# Mutating a minibinder against a stress responsive A/B barrel domain protein

The target is a stress responsive A/B barrel domain protein from Eubacteriales.

Target sequence: MVKHIVCYKFKDNSRENLDRATAALLSMRFNVPQVLSVEAGADFVGSARSYDLALAVTLKSREDLEEYQKNEFHCKEVKPVMHELTEKSVSVDFEFDQA

Starting binder: GRRRLSASERRKRAERRAIIERELQQLEKAQDLLRRARASGDPQLAAELEEFVAIMRRVMENLREEFRDDDFYEEVWPRFDRILRR

Backbone model:
């Protein structure tokens, strides 16, 4: 199993923009075959080091992560929304074993 | 009086309209899948789709409020309401 984590910093973190981004990210669950699960949510702490929105995607393998990154829906429908709304992001990708 | 739209403003309106159309398509797809997930007894998928629909409803209601007096968008809202009734 692979976990893909992204934290986004928004240009304007209004509720409207956070909701639009969250909806776009969640839509991958039923548009991207490799996505086994997707979680997305706005930060509620708001500290100096906080980002605005987090994404967690679960995939089966490193190969599926590569297919996810190239996926047409992800690239054409989700990434443009995130690039419009966010000024930067950070990510971590890690494997975990599952029986 | 009538206000003229610049070329930049017309392009921005067209871009926004295209985004809303894509959002409505995704909402319609999600509602169809939600109905199927409930009928087939897939409660995890149904819960995930319900979350998406709830958020998208908020997105569209905020847009409706923002543009309630703008005739350019007036045919969008009946379509949104029809999708939610599914």
């Amino acid at each position: 199993m692979v976990k893909h984590i992204v934290c986004y910093k928004f240009k304007d973190n209004s509720r409207e923009n956070l909701d639009r981004a969250t909806a776009a990210l969640l839509s991958m669950r039923f548009n991207v075959p490799q996505v086994l699960s997707v979680e997305a949510g706005a930060d509620f702490v708001g500290s100096a080091r906080s980002y605005d929105l987090a994404l967690a995607v679960t995939l089966k393998s490193r190969e599926d992560l590569e297919e996810y990154q190239k996926n047409e829906f992800h690239c054409k429908e989700v990434k443009p929304v995130m690039h419009e709304l966010t000024e930067k992001s950070v990510s971590v990708d890690f494997e975990f074993d599952q029986a | 009086g009538r206000r003229r739209l610049s070329a930049s403003e017309r392009r921005k309106r067209a871009e926004r309209r295209a985004i809303i159309e894509r959002e409505l398509q995704q909402l319609e797809k999600a509602q169809d899948l939600l109905r199927r997930a409930r009928a087939s007894g897939d409660p995890q998928l149904a819960a995930e789709l319900e979350e998406f629909v709830a958020i998208m409803r908020r997105v569209m209601e905020n847009l409706r409020e923002e543009f309630r007096d703008d005739d350019f968008y007036e045919e969008v809202w009946p379509r949104f309401d029809r999708i939610l009734r599914r």

Every structure and outcome here is a computed prediction, not a laboratory measurement.

## Trial 1

Changing binder Gln26 to Glu and Glu48 to Gln is thought to leave it far less able to bind. Gln26, on helix 1, hydrogen-bonds to target Asn31 and touches Phe73, while Glu48, on helix 2, forms a salt bridge with target Arg29. The variant has no reliable placement, perhaps because Glu26 cannot donate a hydrogen bond and Gln48 lacks the charge.

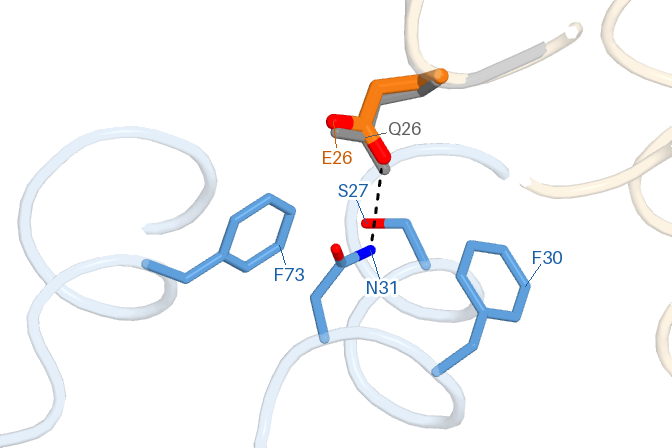
Gln26 to Glu near target Phe30, Asn31 and Phe73, with the old side chain gray, the new one orange and target residues blue. Only one of the repeated predictions is pictured each time, with dashes for its possible hydrogen bonds; the description keeps to bonds found in a majority of the models.

## Trial 2

According to the prediction, Arg58 to Glu with Val59 to Asn makes the binder worse at holding the target. Arg58 pairs with target Asp19, despite nearby Arg15, and Val59 rests against target Asp19 and Arg20. The variant docks differently, leaving Glu58 unengaged and Asn59 on target Phe30. Charge repulsion from Asp19 may contribute.

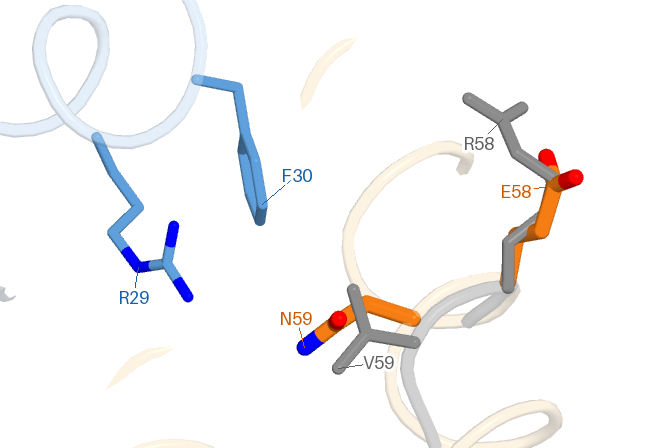
Arg58 to Glu and Val59 to Asn, superimposed near target Arg29 and Phe30.

## Trial 3

Lys29 to His, Glu51 to Leu and Ile55 to Tyr presumably make the binder far inferior to the running best. Originally, Lys29 lies against target Phe30 and hydrogen-bonds to its backbone and to Asn31. Glu51 touches target Leu26, and Ile55 covers target Asp19, Thr22 and Ala23. No dependable complex emerges; histidine may lack the reach, or tyrosine may crowd the target helix.

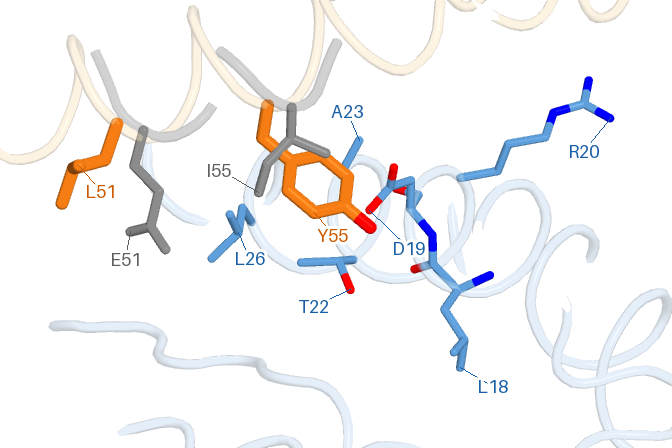
Glu51 to Leu and Ile55 to Tyr, overlaid on the earlier pose near target Asp19, Thr22, Ala23 and Leu26.

## Trial 4

With Leu49 to Ala and Val59 to Pro, predicted binding comes out much weaker. Alanine removes most of a side chain that meets target Phe30, and proline probably disrupts helix 2 where it faces target Asp19 and Arg20. The variant's position is too uncertain to assign contacts.

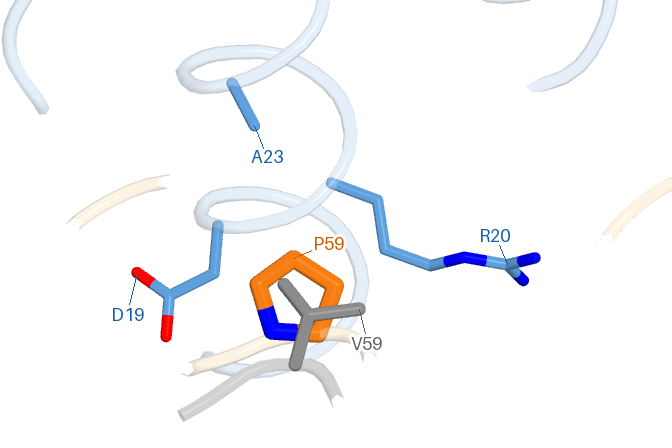
Val59 to Pro, overlaid on the earlier pose near target Asp19, Arg20 and Ala23.

## Trial 5

Introduced into the running best, Glu23 to Trp and Phe52 to Ser produce a large predicted loss in binding. Phe52 spans target Ala23, Ser27 and Phe30, whereas serine only grazes target Leu26 and Phe30. Trp23 exchanges a faint contact with target Arg20 for packing against Ala23 and Ala24, apparently too little to replace the lost ring.

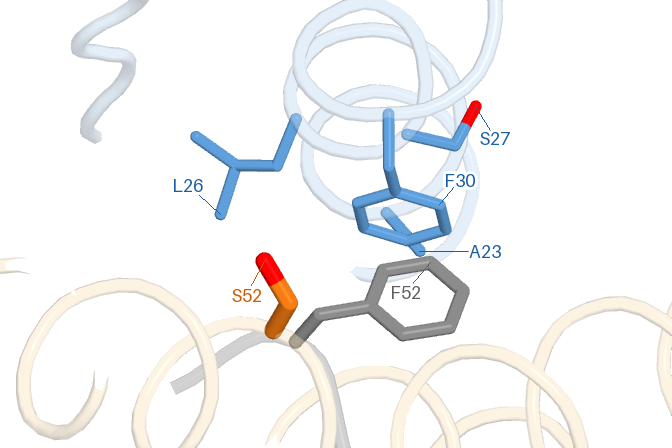
Phe52 to Ser near target Ala23, Leu26, Ser27 and Phe30.

## Trial 6

With Lys29 to Arg, Glu51 to Gln and Met56 to Glu, the binder is expected to bind less readily. Arg29 keeps lysine's hydrogen bonds but loses its packing against target Phe30. Gln51 still meets target Leu26, and Glu56, like methionine, just brushes target Ala23. The lost packing may matter, as may a new charge beside a nonpolar surface.

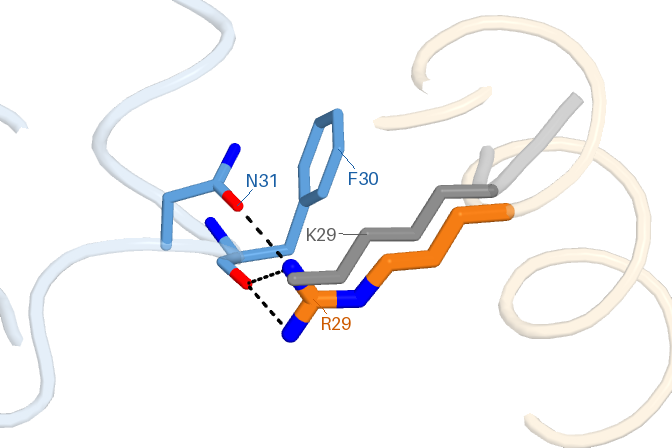
Lys29 to Arg near target Phe30 and Asn31.

## Trial 7

The variant carrying Ala30 to Ile, Leu33 to Phe and Asn62 to Gln is thought to bind far less well. Binder positions 30 and 33 still touch target Phe30, and position 62 still touches target Glu16. However, Arg22 loses its salt bridge to target Glu77, Gln26 its hydrogen bond to target Asn31, and Lys29 its bond to the target backbone. The added bulk plausibly pushes helix 1 out of place.

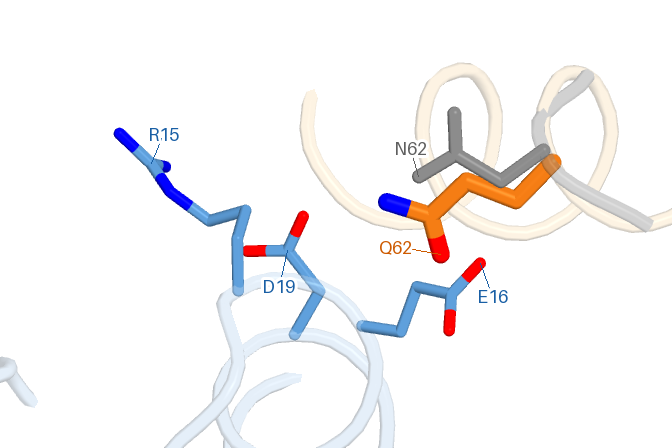
Asn62 to Gln near target Arg15, Glu16 and Asp19.

## Trial 8

According to the prediction, Ile19 to Val, Leu33 to Ile and Leu49 to Phe weaken the binder's hold. Val19 gives up a marginal contact with target Arg20. Ile33 stays on target Phe30, and Phe49 reaches target Arg29 as well as Phe30. Yet Lys29 loses its backbone hydrogen bond and Glu51 leaves target Leu26, suggesting that reshaping this hydrophobic cluster disturbs its neighbors.

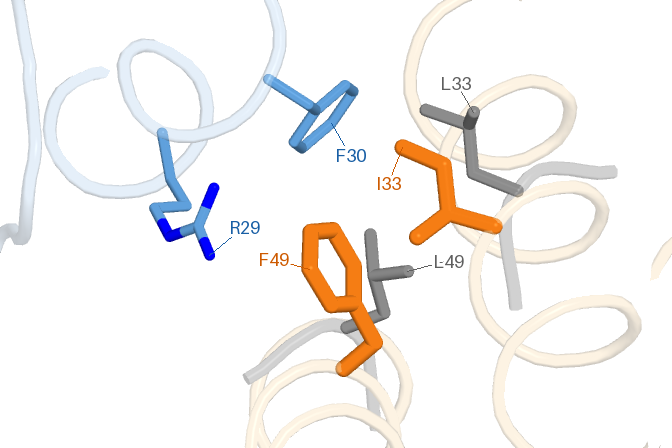
Leu33 to Ile and Leu49 to Phe near target Arg29 and Phe30.

## Trial 9

Glu48 to Arg and Arg58 to Gln presumably leave the binder on par with the running best, which is retained. The salt bridges to target Arg29 and Asp19 disappear and the binder sits differently, with Arg48 against target Ala23 and Ala24 and Gln58 free. The tie therefore says little about those bridges in the original arrangement.

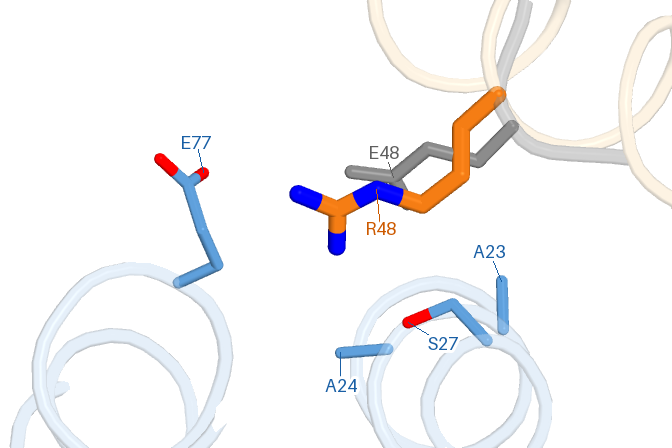
Glu48 to Arg, superimposed near target Ala23, Ala24, Ser27 and Glu77.

## Trial 10

With Phe52 to Glu, Arg58 to Gly and Asn62 to Asp, modelled binding comes out far weaker. No trustworthy placement is found. In the original arrangement, Glu52 would put charge on a largely nonpolar patch, Gly58 would forfeit the bridge to target Asp19, and Asp62 would face the like-charged target Glu16. Any of these could be responsible.

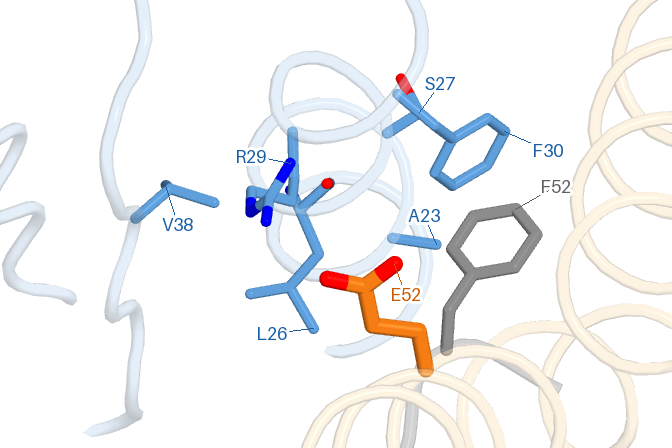
Phe52 to Glu, overlaid on the earlier pose near target Ala23, Leu26, Ser27 and Phe30.

## Trial 11

Introduced together, Gln31 to Lys and Leu45 to Tyr produce a predicted gain in binding. Leu45 only skims target Arg29, whereas tyrosine packs against it, as aromatic rings often do with arginine. Binder position 31 makes no lasting contact before or after, so Tyr45 is the likelier cause, though it is not tested alone. Both mutations enter the running best.

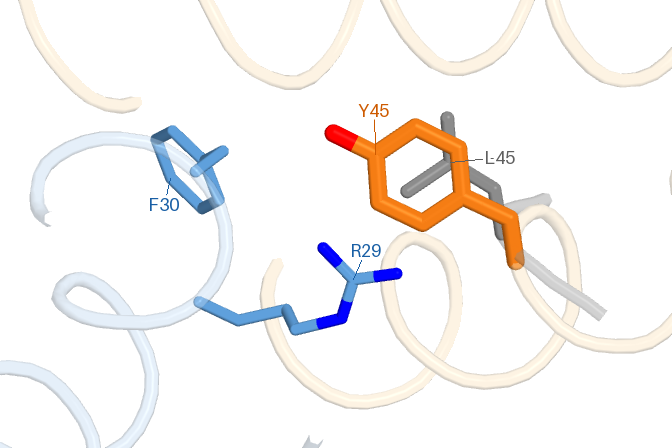
Leu45 to Tyr near target Arg29 and Phe30.

## Trial 12

With Lys29 to Leu and Leu33 to Val, the binder is expected to bind much less readily. Both positions lose hold of target Phe30, and the hydrogen bonds from Lys29 vanish. Leucine's side chain cannot form such bonds, and valine may be too short to reach the ring.

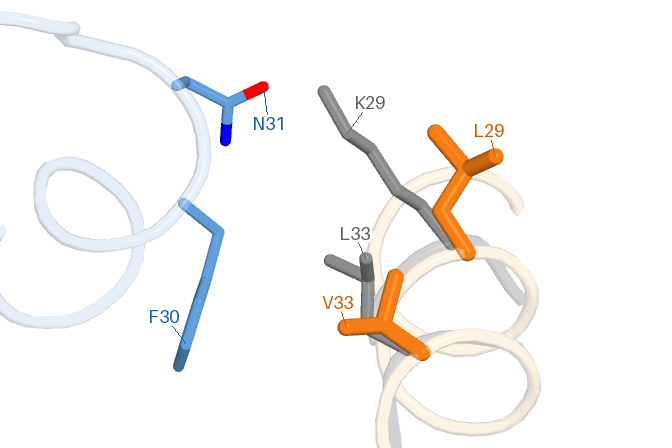
Lys29 to Leu and Leu33 to Val near target Phe30 and Asn31.

## Trial 13

The Lys29 to Gln and Leu33 to Ile variant is thought to be less able to bind. The binder slides, and both residues leave target Phe30: Gln29 hydrogen-bonds to the backbone of target Ala40, and Ile33 meets target Asp19 and Thr22. Gln26 loses target Asn31 and Phe73, and Asn62 loses target Glu16. The new contacts apparently fail to compensate.

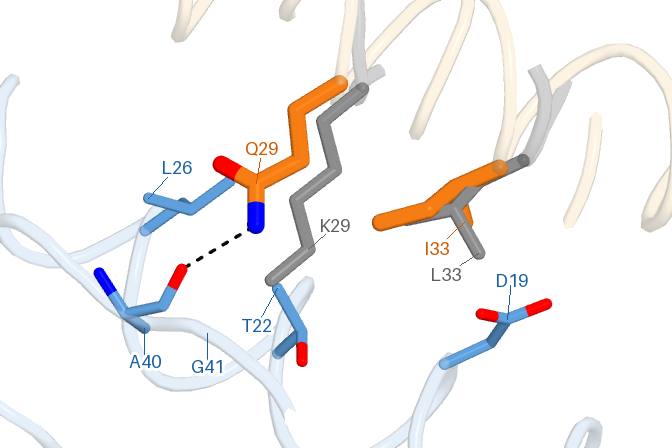
Lys29 to Gln and Leu33 to Ile, superimposed near target Asp19, Thr22, Leu26 and Ala40.

## Trial 14

According to the prediction, Arg22 to Lys, Glu48 to Asp and Glu66 to Lys make the binder better at holding the target. Lys22 preserves the salt bridge to target Glu77, and Asp48 keeps the bridge to target Arg29 while also packing against it. Position 66, previously unengaged, now pairs with target Glu16, which Asn62 no longer touches. Glu23 also gains a bridge to target Arg20. Better charge matching probably explains the gain, and all three mutations are carried forward.

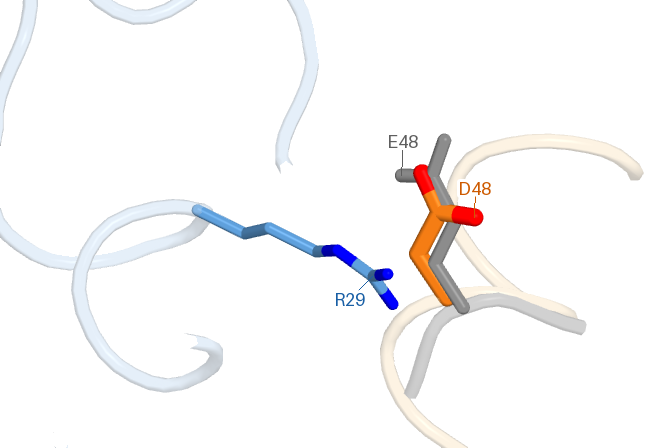
Glu48 to Asp near target Arg29.

## Trial 15

Gln26 to Asn and Glu51 to Ala presumably make the binder inferior to the running best. The shorter Asn26 still hydrogen-bonds to target Asn31 but touches Phe30 instead of Phe73, and Ala51 scarcely reaches target Leu26. Arg58 gains packing against target Asp19, while Glu23 loses its bridge to target Arg20. Side-chain length seems useful at one or both mutated sites.

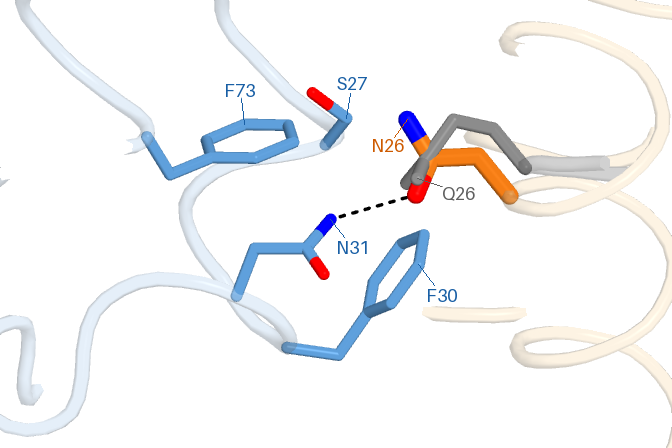
Gln26 to Asn near target Phe30, Asn31 and Phe73.

## Trial 16

With Lys22 to Ala and Lys29 to Leu, predicted binding comes out weaker. Ala22 cannot pair with target Glu77, and Leu29 rests on target Phe30 without the hydrogen bond to Asn31. Glu23 also loses its bridge to target Arg20. Nonpolar contact alone seems a poor substitute for these polar links.

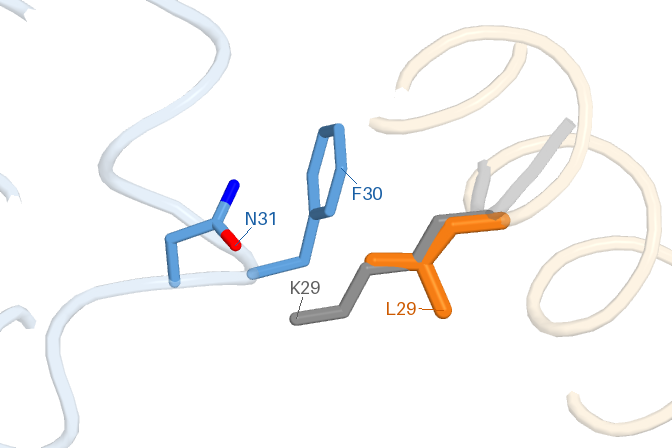
Lys29 to Leu near target Phe30 and Asn31.

## What the predictions favor

The best design comes from trial 14 and carries Lys22, Lys31, Tyr45, Asp48 and Lys66. Its interface is modelled with confidence, and it is predicted to bind far better than the starting binder.

Final binder: GRRRLSASERRKRAERRAIIEKELQQLEKAKDLLRRARASGDPQYAADLEEFVAIMRRVMENLREKFRDDDFYEEVWPRFDRILRR

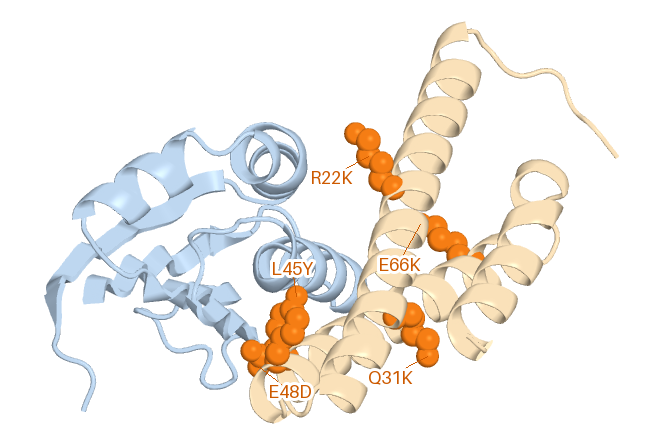
The final complex, with the target pale blue, the binder pale orange and side chains that differ from the start as orange spheres.

Because every trial combines mutations, preferences at single positions remain inferences. The predictions favor a snug cluster around target Phe30, built from small Ala30, aliphatic Leu33 and Leu49, and aromatic Tyr45 and Phe52; in this design Tyr45 lies against Phe30 rather than Arg29. Beside the cluster, Gln26 and Lys29 combine packing with hydrogen bonds to target Asn31, while Glu51, Ile55 and Val59 cover the target helix from Asp19 to Leu26.

Around this core, the predictions favor complementary charges: positive binder residues at 22, 58 and 66 for target Glu77, Asp19 and Glu16, and negative ones at 23 and 48 for target Arg20 and Arg29. They disfavor variants that replace binder Lys29, reshape Leu33, add bulk at position 30, put a polar residue at 52 or introduce proline into helix 2.